The starting design is an antibody Fv that sits against the ribonuclease P protein component. Its CDR-H3 lies between a helix and the neighbouring strands, the other heavy-chain loops flank it, and the light chain covers adjacent loops.

Target sequence: MLPIQHRMRTSSQFSTAFRSGTRSGRRNLVVYTAQKPGNTTRIGFIVSKAVGNAVTRNRVKRRLRELAAATVSTYPQGLYIAVRALPASAGTNWEELRADYRGALESSLKKLDRQDQRCNVENREGGDYEPSSM

Starting Fv: VH: QVQLVQSGAEVKKPGSSVKVSCKASGGFARLVTVHWVRQAPGQGLEWMGGILMAKLDTDYNQRFKGRVTITADESTSTAYMELSSLRSEDTAVYYCARFRWFIGERRFESYWGQGTLVTVSS VL: DIVMTQTPLSLSVTPGQPASISCRSSQSLMFFKDLDSLHWYLQKPGQSPQLLIYFASKRFSGVPDRFSGSGSGTDFTLKISRVEAEDVGVYYCMQYVKYPVTFGQGTKLEIK

Modelled complex:
Amino acid sequence: MLPIQHRMRTSSQFSTAFRSGTRSGRRNLVVYTAQKPGNTTRIGFIVSKAVGNAVTRNRVKRRLRELAAATVSTYPQGLYIAVRALPASAGTNWEELRADYRGALESSLKKLDRQDQRCNVENREGGDYEPSSM
Amino acid sequence: QVQLVQSGAEVKKPGSSVKVSCKASGGFARLVTVHWVRQAPGQGLEWMGGILMAKLDTDYNQRFKGRVTITADESTSTAYMELSSLRSEDTAVYYCARFRWFIGERRFESYWGQGTLVTVSS
Amino acid sequence: DIVMTQTPLSLSVTPGQPASISCRSSQSLMFFKDLDSLHWYLQKPGQSPQLLIYFASKRFSGVPDRFSGSGSGTDFTLKISRVEAEDVGVYYCMQYVKYPVTFGQGTKLEIK
């Protein structure tokens, strides 16, 4: 179970992940990862009605929290991570969900290391960020 | 290499404010944090606060709560630290420092400015 | 706040001899599995601090291999295998895992 101190609680925390982070998508989910030095790692979940009814959404969220507990064991400090469940996650098995989560997280973290040297921020999927104000 | 150039030394009276600047010659990248650390004469290093350049998010040492303000201007690649209600105990060299984590590479970078002496005397 | 404690606070060393500095933290400095956010700086006389060792054991670019770091969790050590005249100054450990960022008291190294 993901401890309370490691959960995202505010819209500002989610906004940090979306606006400052890198994203990586898979069939079942999208992961956004931002650095927050000096702060405890927080993970939040976005499971919209597109995923299913309340029972289905709660099941998906519970599975994602279980995966996230392992993430905070590896990265207890310094990250804000948002995980958006996609409609496919409603019917997927555990092994596929875990592989997508781990693959998306790994890819998002690799992108963070390169972000300072990138000149193609506009090439992010779907243009989730406002134009850079650099 | 990255160079951080700070504004010049200042002499201030108690109760006034000081604003120190820190300019990066190659600019500040988004995932850089800029920190302010002071050192009183003959003393150790004391962290005052920092700013993450990506969203200009700030964090402060509670020992300075209400007296320190850290800002940045991305267009000029300059960070600022303002300390208000100055006391003689605030006499120190004030450093800016640039920190950057590279999580996948498991690497850390740290570069410091030359320091700015602020003298508070009546 | 994470308290950082250095020992000794002062060293006087004959050139060519080894030196060892201890840094202990009041809390674990792990920010990442098997990676401690503990860094060592040297402040030479009249200069800004400069990074020597990061993540407890990794030498920063340009730092001579006579400098080494070790330790994990709460106990860390900086070693200089053969002290040279240019190594004079004050050594600080710093944790960068939780705000406020905190430093050890410093260890002044002098040449006999």

Every structure and outcome here reflects how a prediction model sees the interface, and none was measured in a lab. Binder residues carry H: or L: for the heavy or light chain, target residues have no prefix, and numbering is sequential along each chain.

At the centre, the backbone of H:I103, H:G104 and H:E105 hydrogen-bonds to D113, while H:I103 rests against Q35 and L79. H:R100 pairs with D116, and H:D57 with K36. CDR-L1 lies along T74, Y75 and Q77, and CDR-L3 covers P37 and G38. Each step is made on the current lead, initially this design, and compared with it.

The first step, H:R100->K with L:M30->W, is predicted to be deleterious. The arginine bonded to the backbone of L112 and D113 and formed a salt bridge with D116, whereas lysine only leans on D116. The tryptophan settles against P76. Losing the guanidinium's hydrogen bonds is a plausible cause, though the mutations are not separated.

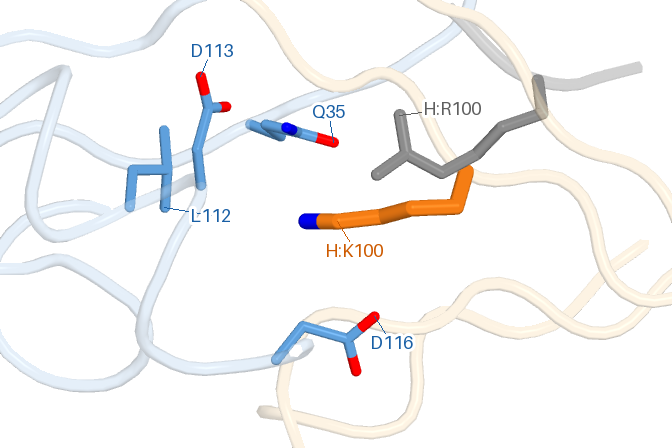
H:R100->K beside Q35, L112, D113 and D116, with the old side chain gray, the new one orange and target residues blue. These views use one predicted model apiece and draw its polar contacts as dashes; the text counts only contacts that most of the models share.

With H:D59->P and H:F102->M, predicted affinity is far lower. H:59 in CDR-H2 has no stable target contact in either form, and methionine touches D113 as phenylalanine did. The contacts do not explain the drop; proline may strain the backbone, or the ring may help shape CDR-H3.

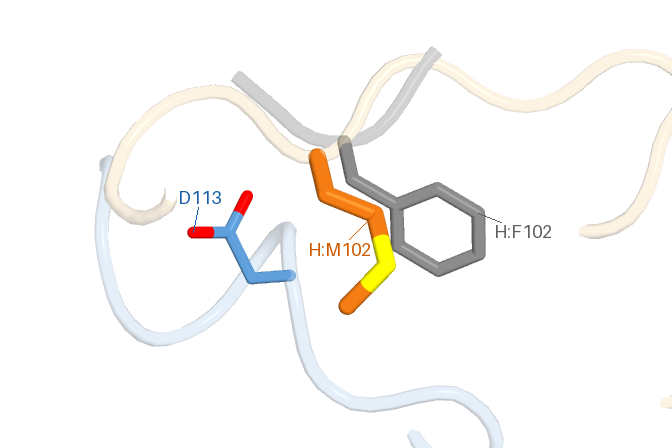
H:F102->M next to D113.

H:I103->K is predicted to be strongly deleterious. Isoleucine fitted against Q35 and L79, but the lysine variant cannot be placed with confidence. A charge is probably unwelcome in this partly nonpolar spot.

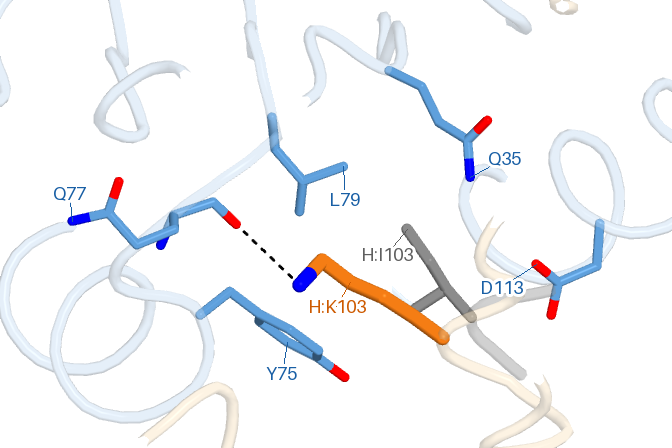
H:I103->K among Q35, Y75, L79 and D113.

In CDR-H2, H:K55->W comes out neutral. Tryptophan stays against S20, gives up the hydrogen bond to S15 and removes a positive charge near R19. The loss and the relief may cancel.

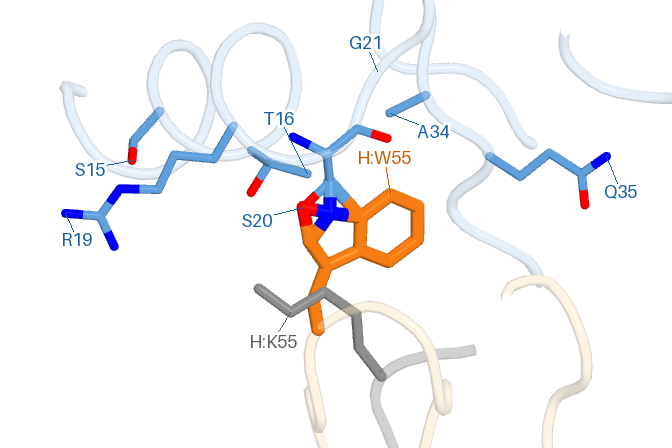
H:K55->W near S15, R19 and S20.

H:I103->V leaves predicted affinity about the same. Valine keeps the backbone bond to D113 and touches L109 in place of Q35 and L79. A smaller branched hydrophobe apparently serves equally well.

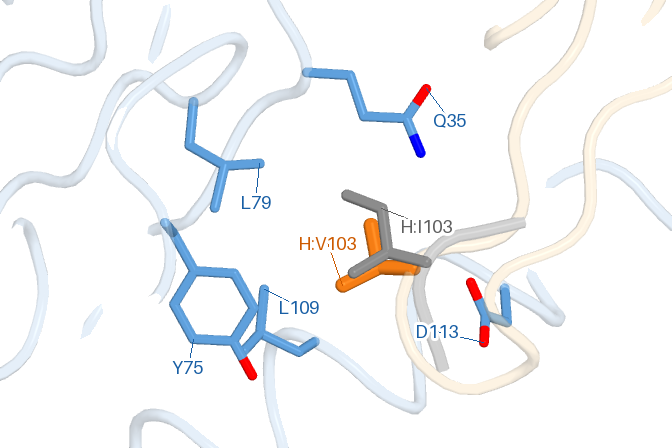
H:I103->V with Q35, L79, L109 and D113.

The CDR-H1 mutation H:L31->K is predicted to be neutral. Lysine retains the L112 contact and the backbone bond to D116, its aliphatic stem presumably standing in for leucine. H:R100 loses its bond to the L112 backbone without evident cost.

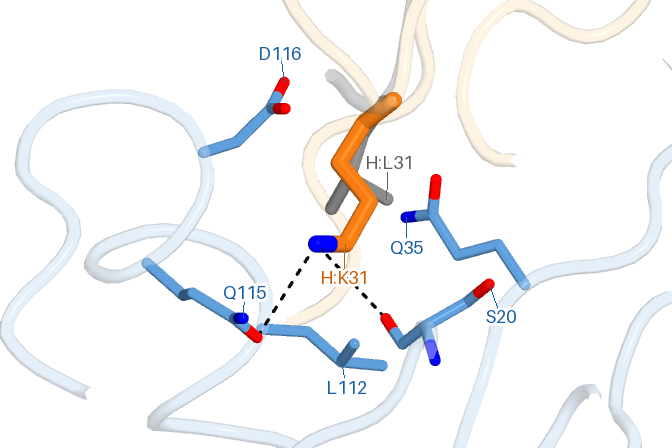
H:L31->K beside L112, Q115 and D116.

Combining H:L52->D with L:F32->D lowers predicted affinity. Contacts at these positions hardly change: H:52 still only grazes Q35 and K36, and L:32 remains on Y75. Shielding a carboxylate from water without a partner could be costly at either site.

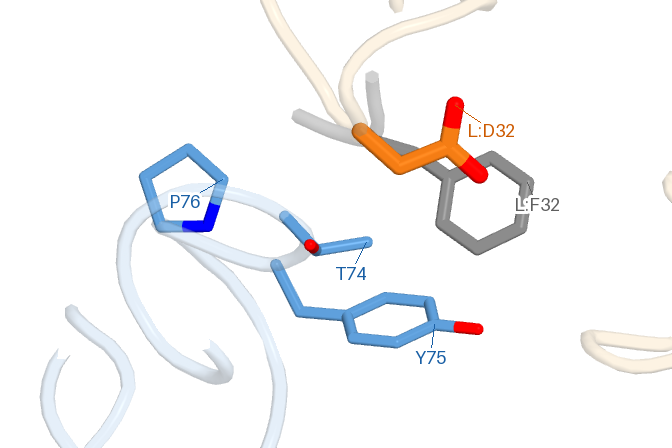
L:F32->D alongside T74, Y75 and P76.

H:W101->I is predicted to be beneficial, and the variant becomes the current lead. The backbone bond to Q35 survives, while the indole's contacts with P37 and G78 disappear. Lost contacts alone do not explain a gain, but a smaller side chain may let CDR-H3 seat more comfortably.

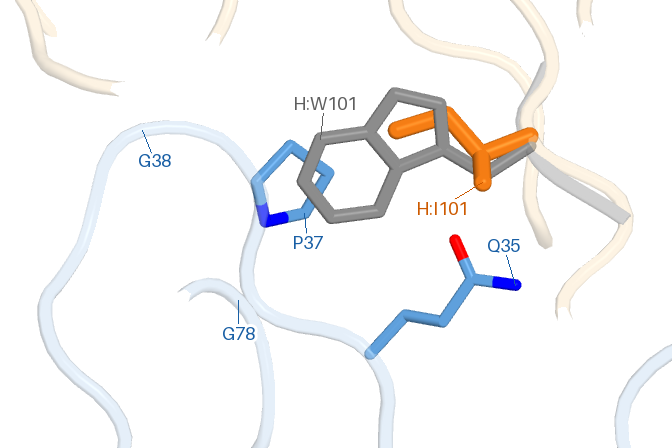
H:W101->I with Q35, P37, G38 and G78.

On this background, H:R30->Q makes no appreciable difference and is not kept. Arginine only brushed R19, S20, Q115 and D116, and glutamine lies against R118 and C119. These peripheral contacts seem to add little.

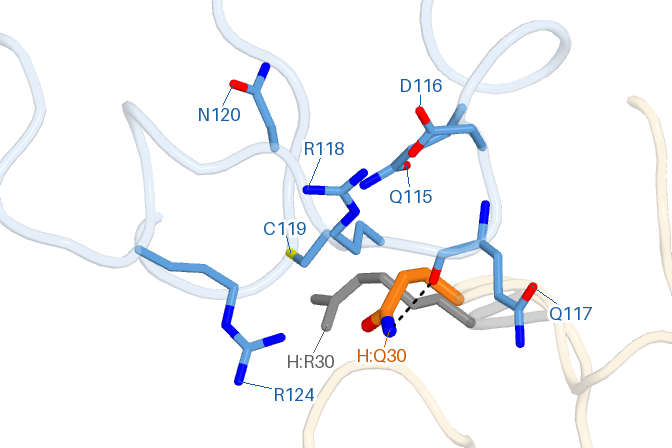
H:R30->Q near Q115, D116, R118 and C119.

Predicted affinity is lower with H:I103->M. Methionine keeps the current lead's contacts with Q35, L109 and D113 and also reaches Y75 and L79, but L:F31 loses a backbone bond to Q77. Touching more residues need not mean fitting better: the longer, more flexible chain may crowd the neighbouring light-chain contact.

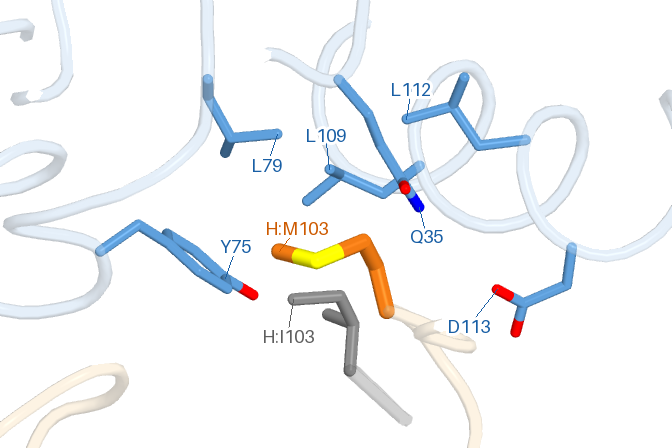
H:I103->M among Q35, Y75, L79 and L109.

Together, H:L52->N and H:A54->K are predicted to be strongly deleterious. In the current lead, leucine rests on P37 and alanine skims S20. Neither replacement holds a stable contact, the pose shifts, and the backbone bond between L:F31 and Q77 is lost. Either removing the nonpolar contact or adding a long cation in the vicinity of R19 could be responsible.

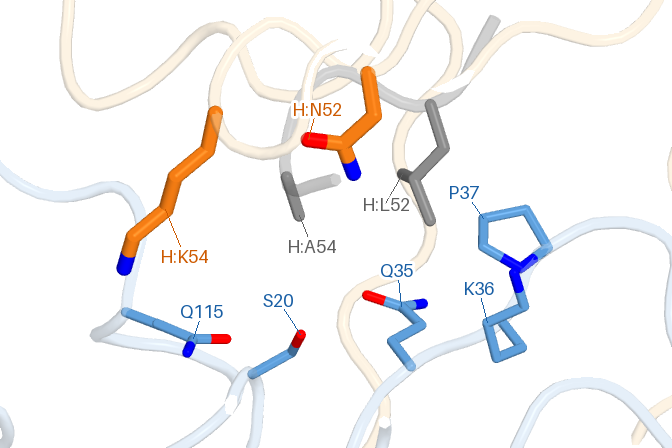
H:L52->N and H:A54->K with S20, Q35, K36 and P37.

H:L31->Q gives higher predicted affinity and is carried forward. Glutamine preserves leucine's contact with L112 and adds hydrogen bonds to Q115 and the S20 backbone. Elsewhere, H:I103 picks up L79 and L:F31 picks up G78. The amide appears to bridge separate stretches of the target, which neither leucine nor lysine did.

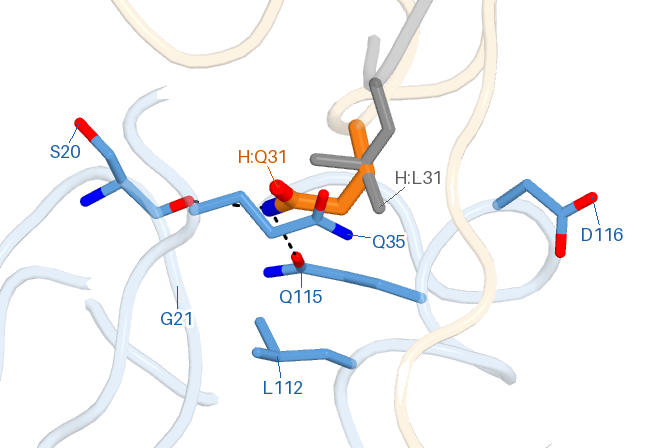
H:L31->Q beside S20, L112 and Q115.

The pair H:A54->Q and H:I103->Q is predicted to be deleterious. H:Q54 gains a bond to the S20 backbone, but H:Q31 loses its own, and H:R30 lets go of R19 and S20. H:Q103 bonds to Q35 while placing a polar group against L79 and L109. Competition for S20 and a poor match to the leucines are both plausible causes.

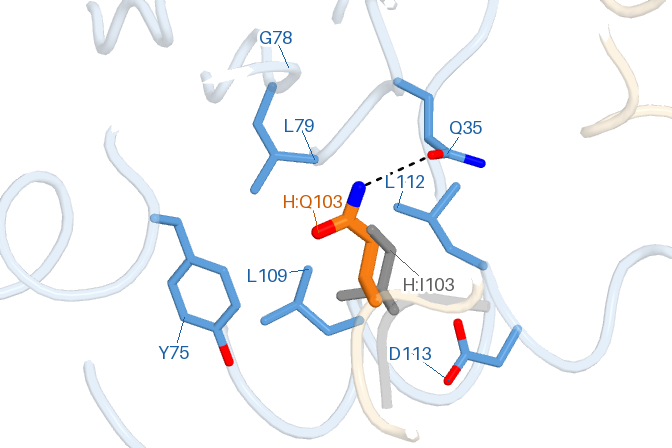
H:I103->Q among Q35, L79, L109 and D113.

Predicted affinity is higher with H:G104->A and L:F32->Q, and both join the current lead. Alanine keeps the backbone bond to D113 and adds a contact with K110. Glutamine stays on Y75 but leaves L79, and H:I103 now reaches Y75. The gain comes despite losing the salt bridge from H:R100 to D116 and the backbone bond from L:F31 to Q77. Alanine may stiffen the loop, or glutamine may make room for H:I103; neither can be credited alone.

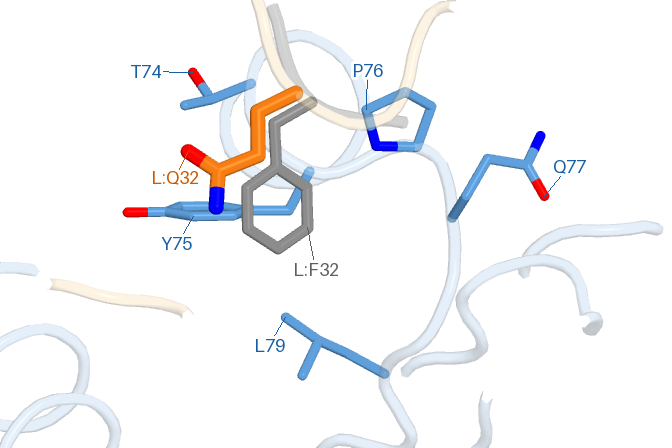
L:F32->Q alongside Y75, Q77 and L79.

H:A104->Q is predicted to be neutral, so alanine stays. The side chain trades K110 for L109 while the backbone still bonds to D113, suggesting some freedom in side-chain size here.

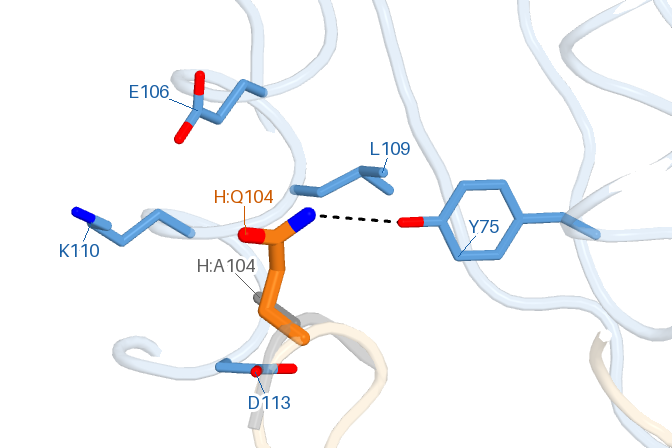
H:A104->Q near L109, K110 and D113.

After H:D57->S, predicted affinity is essentially unchanged, and the current lead stands. The salt bridge with K36 gives way to a glancing contact. That ion pair may be worth little more than the hydration it displaces.

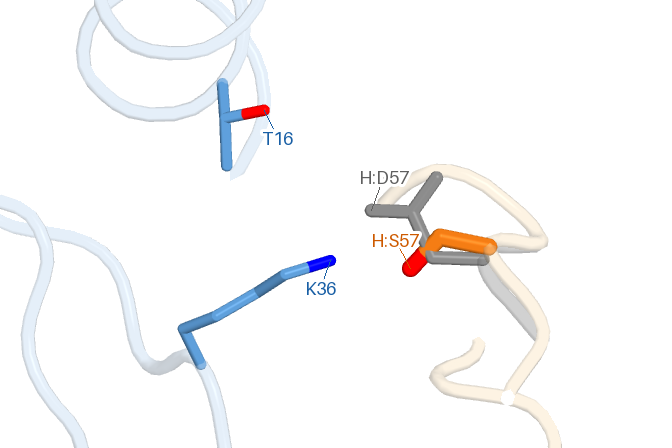
H:D57->S with T16 and K36.

H:A54->T with L:K98->T is a neutral step, and neither mutation is kept. Threonine at H:54 sits on S20 as alanine did, and L:98 remains at the fringe near G38. Both sites seem to accept a small polar residue.

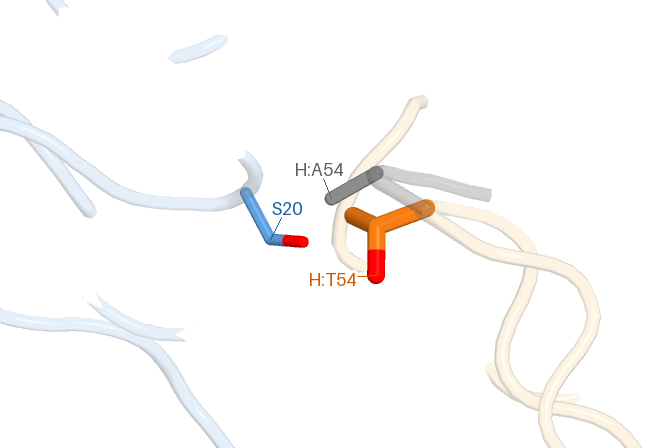
H:A54->T next to S20.

The best design overall carries H:L31->Q, H:W101->I, H:G104->A and L:F32->Q. Its predicted affinity is far higher than that of the start, and its interface is modelled with confidence.

Final Fv: VH: QVQLVQSGAEVKKPGSSVKVSCKASGGFARQVTVHWVRQAPGQGLEWMGGILMAKLDTDYNQRFKGRVTITADESTSTAYMELSSLRSEDTAVYYCARFRIFIAERRFESYWGQGTLVTVSS VL: DIVMTQTPLSLSVTPGQPASISCRSSQSLMFQKDLDSLHWYLQKPGQSPQLLIYFASKRFSGVPDRFSGSGSGTDFTLKISRVEAEDVGVYYCMQYVKYPVTFGQGTKLEIK

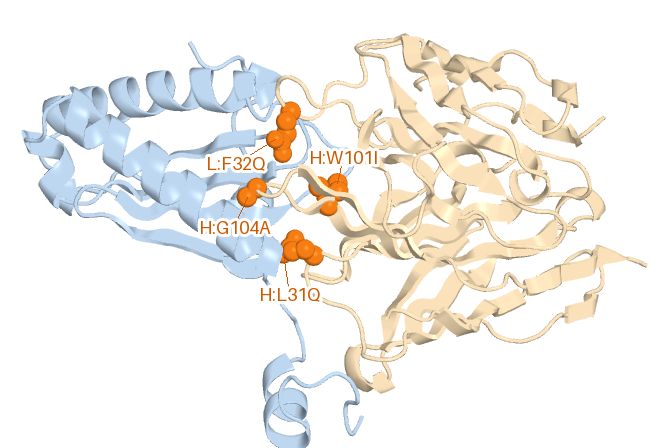
The whole final complex, with the target pale blue, the binder pale orange and side chains that differ from the start as orange spheres.

For this target, the predictions favor a CDR-H3 whose backbone hydrogen-bonds to D113 through H:103 to H:105, and to Q35 through H:101. H:103 prefers a compact branched hydrophobe, isoleucine or valine, facing the patch around L79 and L109. Isoleucine is favored over tryptophan at H:101, and glutamine at H:31, where it can link S20 to Q115. Alanine at H:104 and glutamine at L:32 are favored as a pair, with the light chain lying along T74 to Q77 and over P37 and G38. Evidence from paired mutations alone also supports keeping H:R100 against the target backbone, H:F102 by D113, nonpolar H:L52 on P37, and H:D59.

The predictions are indifferent to the substitutions tried at H:30, H:55, H:57 and L:98, and the salt bridges to K36 and D116 appear dispensable. They argue most directly against lysine or methionine at H:103. Less certainly, they disfavor glutamine there, long side chains at H:54, polar ones at H:52, proline at H:59 and aspartate at L:32.